Q: An isoleucine on one of the target's strands is ringed by binder side chains. The target is an adenylate/guanylate cyclase domain-containing protein from Mycobacterium, and the minibinder has 66 residues.

Target: LGGAITDITVLMADLHGFTAFTEATSPQQVVGMLNAYYGAIVPVILEAGGTVLPFAGDAVVAIWNAPVRQPDHAVRAARTGLALHAAVEQAAAGRDDWPRFRVGINTGPALVGNVGAQQVRNFTAIGDTMNLAARLEGLAEPGQVVIGPNTAVALGESARVRMLGWVDVKGKRDPVRVRVLDGLAQ

Starting binder: MKTTVKLSDKEAEDVIQYIKDNGGDMFAFLGSVIEQIEDNGNTLELTKDELEFFLILRKMVKKEFE

The two are predicted to dock like this:
Amino acid sequence: LGGAITDITVLMADLHGFTAFTEATSPQQVVGMLNAYYGAIVPVILEAGGTVLPFAGDAVVAIWNAPVRQPDHAVRAARTGLALHAAVEQAAAGRDDWPRFRVGINTGPALVGNVGAQQVRNFTAIGDTMNLAARLEGLAEPGQVVIGPNTAVALGESARVRMLGWVDVKGKRDPVRVRVLDGLAQ
Amino acid sequence: MKTTVKLSDKEAEDVIQYIKDNGGDMFAFLGSVIEQIEDNGNTLELTKDELEFFLILRKMVKKEFE
């Protein structure tokens, strides 16, 4: 179970304004919110066949097409991103003071594997595909899903998208086109 | 059983930079790669699975920086 370069789709989500929220809110209330949110969103990821990777604090990272091959991994991730926001709104139950997630989704090759010391052995992923996903997350407004170009290609006509802009990516000569995903055809 | 891998100063620097630039230090194994480089004179002790992962990572790093 070493490593392999695998074509994957990665979803990254974090809470916008989490640091300010933690500074203004008791630790007990912060933990309560995180438990409510993760209790709502992790099942959505798992039901779509996603693999949740280790994360700290407010961040969620999941991948598809590893360890199990899934030809429709971009569709699964995209549907999950949209469903994640719906699940978050349900979990928040009208609490306007709770921060909301931003979501970035990208598709491409990554080095993935289940490695590490026995006590902390878990799925590890690294590469430009992961890096761009983090950038897309940072460009998303709360409640949005922002997708990379390869994800948009993989979704094809099933995706309702709108142009968000172009971003410079380390190691690429040309900027990449990024889009907001507004919906998927069922 | 572990395999010893010794890195040049340049490769060690490039590996650490690559891991940090890609958020890889959030993962336990990749954090341990950085620690071993810093603490053991650019020398890694890797299990079979770790070595397989690292050899691919090494190629990615070389491509990124040369």

What kind of evidence is there?

A: The structures and every gain or loss in binding are computed, with no measurement to confirm them. Each mutant is compared with the parent sequence, meaning the best design so far. Changes are always in the binder, and the residues they touch belong to the target.

Q: The first mutant combines A28I, F29K and F53L. In helix 2, A28 grazes V120 and F29 rests on V115. F53, in helix 3, covers G3, L111, V112, G113, V115, T124 and I126. How does it fare?

A: It underperforms badly in silico, with no reliable placement on the target. Shrinking F53 or putting a charge beside V115 could each be responsible.

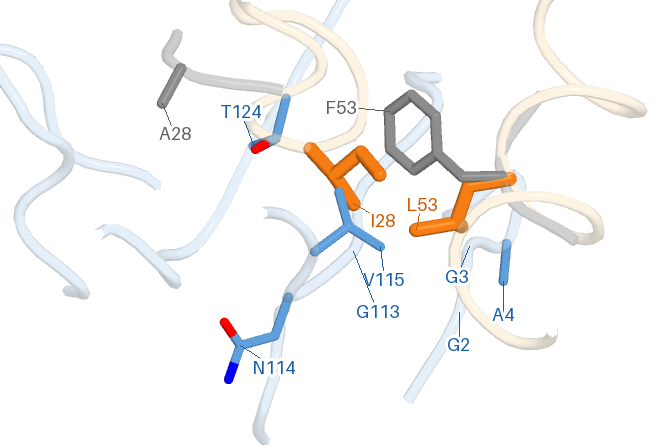
F53L and A28I on the parent's pose near target G3, G113 and V115, with old side chains gray, new ones orange and target residues blue. The close-ups each come from a single predicted structure, whose polar contacts are dashed; the discussion ignores those that don't recur across predictions.

Q: What about F29N alone, replacing the ring on V115?

A: Predicted affinity is lower. N29 touches V115, N122 and T124 and hydrogen-bonds to the N122 backbone, while the binder's D49 loses its salt bridge to R121. A small amide probably covers the hydrophobic valine less well than a ring.

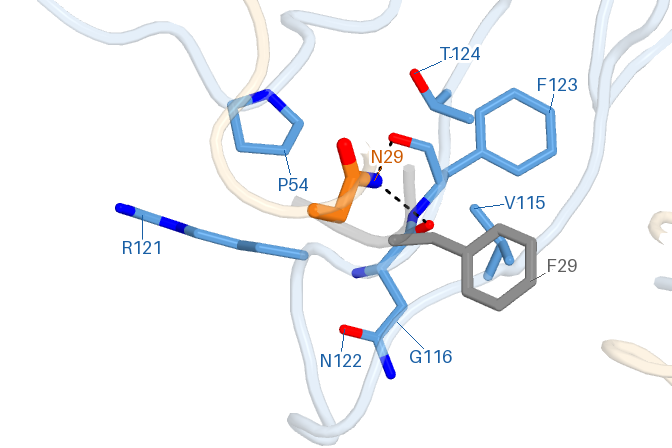
F29N, with the old binder laid onto the new pose, near target V115, N122 and T124.

Q: Next come F27V, D49Y and E50D. Loop residue F27 lies against L53 and T124. In helix 3, D49 touches L1 and G2 and pairs with R121, while E50 skims V115, G116 and A117.

A: This mutant is predicted to bind far worse, and its position is uncertain. The three effects cannot be separated.

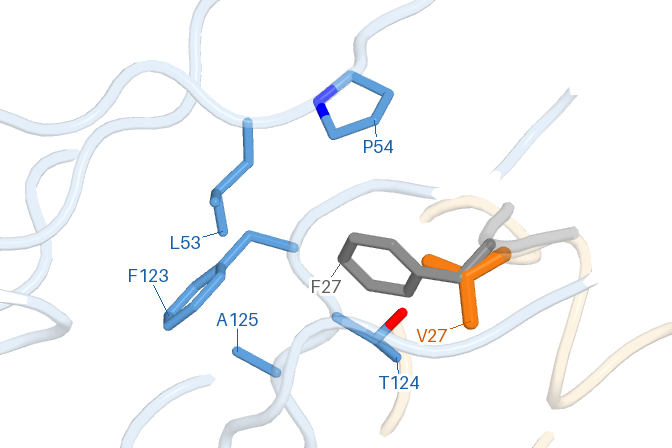
F27V on the parent's pose, near target L53 and T124.

Q: And D49T alone, at the aspartate that pairs with R121?

A: Predicted affinity is essentially unchanged. T49 keeps only the G2 contact, so that salt bridge seems dispensable, as ion pairs exposed to water often are.

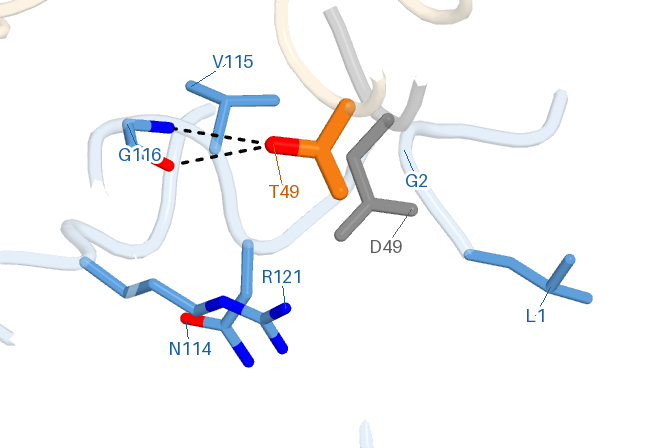
D49T near target L1, G2 and R121.

Q: Consider A28P, F29Y and E64Y. A28 brushes V120, F29 sits on V115, and E64, in helix 3, lies close to the like-charged D128.

A: The mutant outperforms in silico and becomes the parent sequence. P28 packs against P54, Y29 spans V115 and G116, and Y64 just reaches K170. The binder's M26 also gains a backbone hydrogen bond with A56. Proline suits the start of a helix, and removing the acid may relieve repulsion, but the credit is shared.

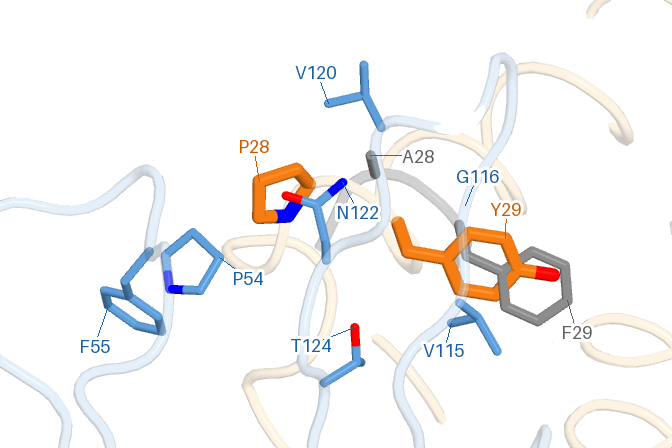
F29Y and A28P near target P54, V115 and G116.

Q: What follows from N22H, Y29V and Y64Q? N22, in helix 1, touches I126, Y29 covers V115 and G116, and Y64 grazes K170.

A: Predicted affinity is much lower. H22 contacts I126, G127 and N131 and hydrogen-bonds to D128. V29 meets V115 and N122, Q64 has no lasting partner, and the binder's L30 leaves T124. Losing the ring at 29 may outweigh the new contacts, though no change is isolated.

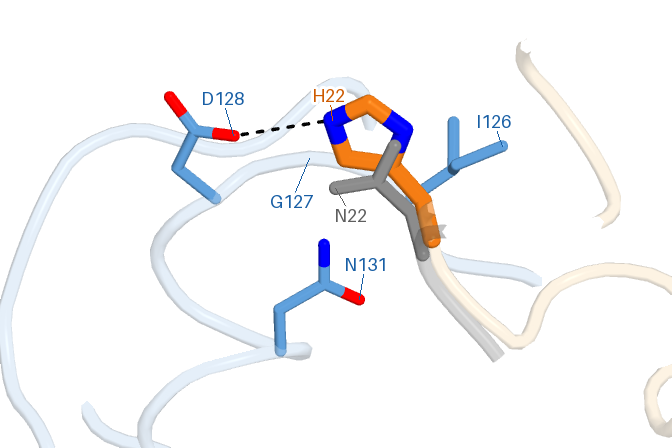
N22H near target I126, G127, D128 and N131.

Q: Now take M26I, P28N and Y29I. Loop residue M26 lies on F55 and A56 and bonds to the latter's backbone, P28 meets P54, and Y29 meets V115 and G116.

A: The mutant is predicted to bind far worse, with no dependable pose. Altering three nearby contact residues together may disrupt this whole edge of the interface.

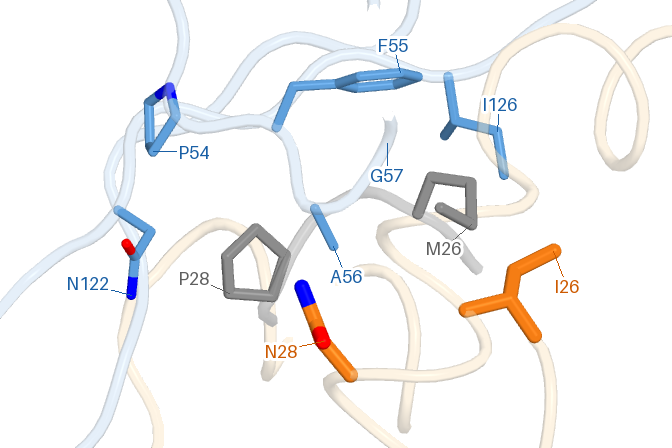
P28N and M26I on the parent's pose, near target P54, F55 and A56.

Q: How about F27Y, P28H and Y29W? F27 currently touches L53, F55, V61, T124 and M130, with P28 on P54 and Y29 on V115 and G116.

A: It performs about as well as the parent sequence in silico and is not adopted. Y27 hydrogen-bonds to the A125 backbone, H28 only brushes N122, and W29 still covers V115 and G116. The backbone bond from M26 disappears. Gains and losses may cancel, and another aromatic seems acceptable at 29.

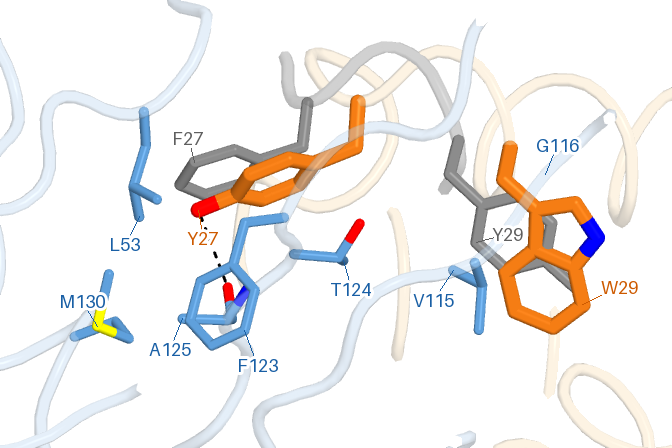
F27Y and Y29W near target V115, G116, T124 and A125.

Q: Then there are G23E, L30V and F53M. G23, in a loop, skims F55. L30, in helix 2, rests on T124 and I126, and F53 covers G3, L111, V112, G113 and V115.

A: Predicted affinity drops sharply, and no convincing complex emerges. Two hydrophobic contacts are reshaped and a loop glycine is lost, and any of these could matter.

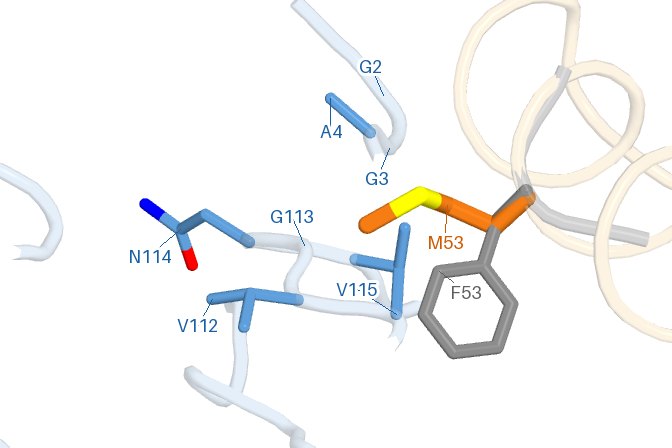
F53M on the parent's pose, near target G3, G113 and V115.

Q: What of D21E, L30I and D49N? D21, in helix 1, forms a salt bridge with K170, L30 touches T124 and I126, and D49 touches G2 and pairs with R121.

A: Conservative as they look, the mutant underperforms heavily in silico. E21 keeps its bridge and N49 keeps G2, but both I30 and the binder's N22 lose I126. Since D49T gives up the R121 bridge harmlessly, poorer coverage of I126 is the likelier cause.

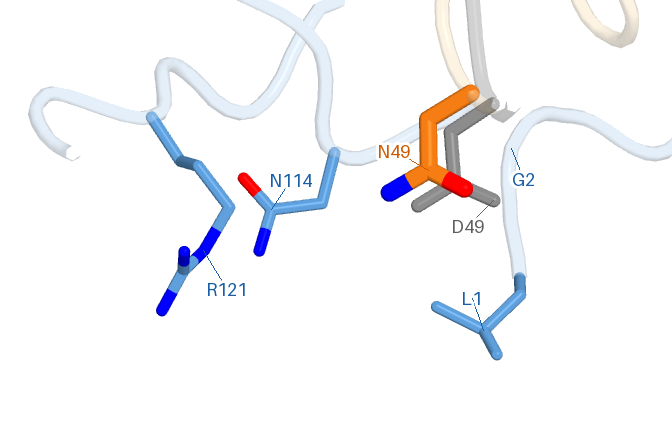
D49N near target G2 and R121.

Q: Suppose the changes are I19K, Y29F and E50R. I19, in helix 1, packs against I126, Y29 covers V115 and G116, and E50 brushes V115 through A117.

A: Binding is predicted to be far worse, and the placement is unreliable. Phenylalanine serves at 29 in the starting design, so suspicion falls on the new positive charges, especially a lysine beside the hydrophobic I126.

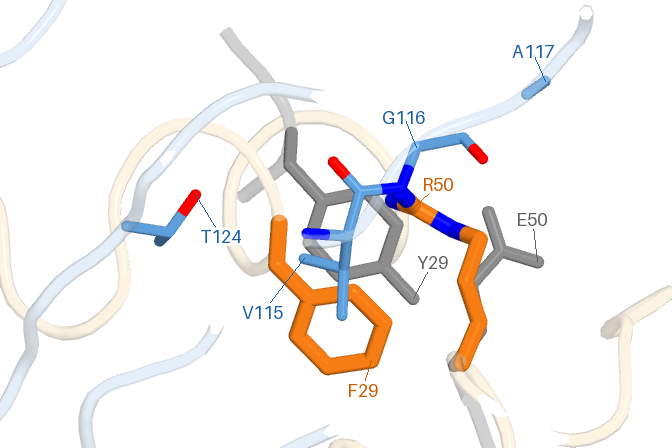
E50R and Y29F on the parent's pose, near target V115, G116 and A117.

Q: Y18, in helix 1, also rests on I126. What does Y18L do?

A: Predicted affinity is much lower. L18 still touches I126, but other pairings vanish: binder D21 with K170, F27 with M130, and M60 with I5. The larger ring may help seat the binder as a whole.

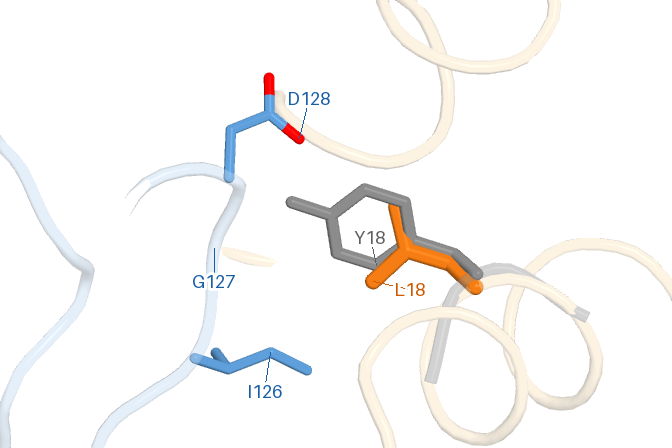
Y18L near target I126, G127 and D128.

Q: And N22M, one helical turn along, where the asparagine touches I126?

A: This mutant is predicted to bind better and is the new parent sequence. M22 extends over I126, G127, D128 and N131. A flexible, nonpolar chain probably fits the stretch between the target's strand and helix better than a short amide.

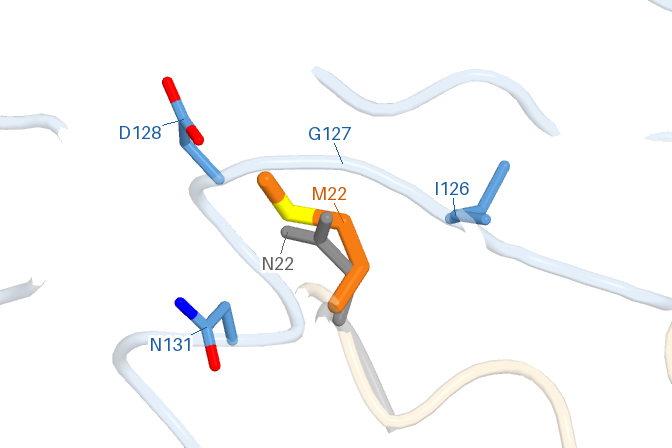
N22M near target I126, G127, D128 and N131.

Q: What happens with F53I, where the ring lies over G3, L111, V112, G113 and V115?

A: It underperforms severely in silico and has no trustworthy pose. Glycines leave the target's backbone open to a flat ring, which a branched side chain probably cannot replace.

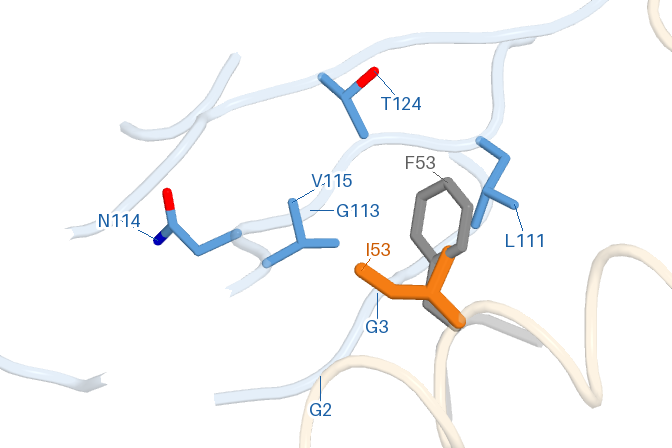
F53I on the parent's pose, near target G3, L111, G113 and V115.

Q: F53H puts a different ring on that same patch. How does it compare?

A: Predicted affinity is again far lower. H53 retains G3, L111 and V115 but misses V112 and G113, and the binder's M26 loses its backbone bond. The patch appears to need a ring that is both broad and nonpolar.

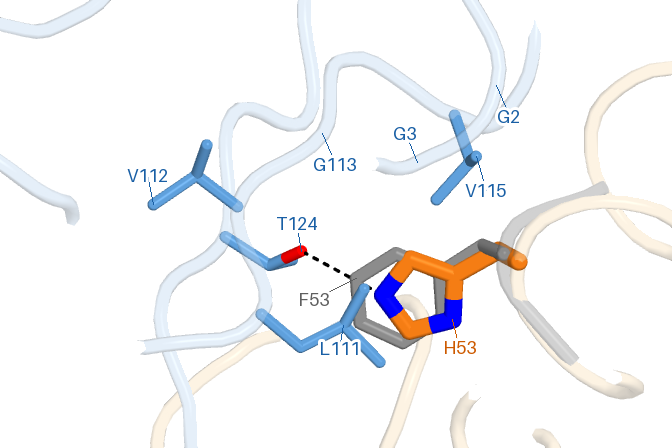
F53H near target L111, V112, G113 and V115.

Q: Next are M22N, F27N and P28E. M22 covers I126 through D128 plus N131, F27 touches L53, F55, V61 and M130, and P28 meets P54.

A: The mutant is predicted to bind worse. N22 hydrogen-bonds to the D128 backbone but loses N131, while N27 and E28 make only glancing contacts. Undoing the favorable methionine plausibly explains at least part of the decline.

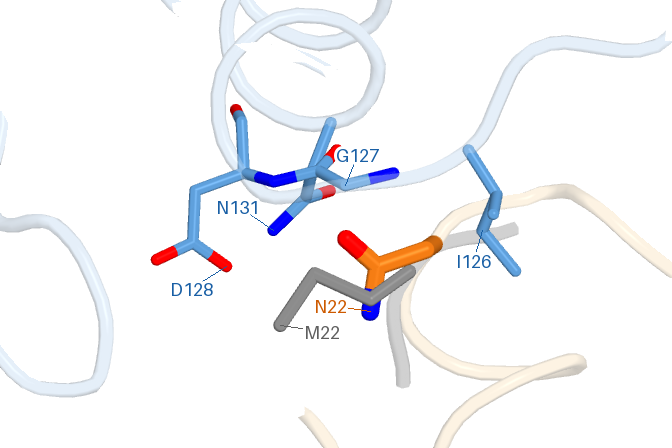
M22N near target I126, G127, D128 and N131.

Q: What about F27A, G31Y and T47F? F27 touches L53, F55, V61 and M130, while G31 in helix 2 and T47 in a loop have no stable partner.

A: It outperforms the parent sequence in silico and replaces it. A27 merely brushes P54 and F55, and neither new ring holds a contact, so the interface does not explain the gain. Replacing a glycine might steady helix 2, but that is conjecture.

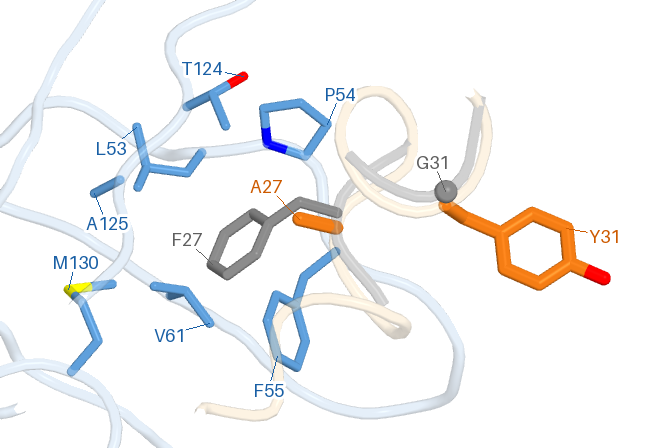
F27A and G31Y near target L53, P54 and F55.

Q: And D25G, at a loop residue with no lasting target contact?

A: Predicted affinity falls steeply. G25 has no partner either, and the binder's M22 loses N131. Glycine may loosen the loop between helices 1 and 2, although the contacts say little.

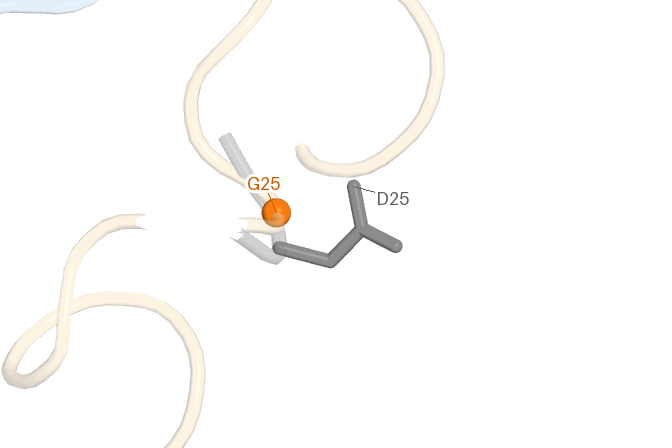
D25G, with no target residue near enough to be drawn.

Q: Which design is best overall?

A: The one carrying N22M, F27A, A28P, F29Y, G31Y, T47F and E64Y. It is predicted to bind far better than the starting design, with a confidently modelled interface.

Its sequence: MKTTVKLSDKEAEDVIQYIKDMGGDMAPYLYSVIEQIEDNGNTLELFKDELEFFLILRKMVKKYFE

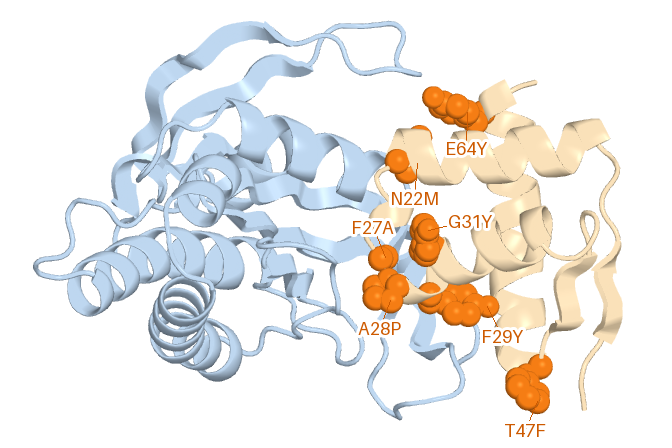
The final complex, with the target pale blue, the binder pale orange and side chains that differ from the start as orange spheres.

Q: What does this target want from a binder?

A: The predictions favor nonpolar coverage of its strands. Binder F53 lies across L111, V112, G113 and V115, while Y18, M22, L30 and L57 surround target I126, with the methionine reaching N131. Binder I56 and M60 cover I5 and L111, though neither is varied here.

At the edge, the models favor an aromatic at 29 over V115 and G116. The best design also has P28 against P54, a backbone bond from M26 to A56, and a salt bridge from D21 to K170. The ring at 27 and the bridge from 49 appear optional.

The predictions argue against isoleucine or histidine at 53, leucine at 18, asparagine at 29 and glycine at 25. Less certainly, they discourage new charges beside the hydrophobic patches and trading nonpolar packing for extra hydrogen bonds.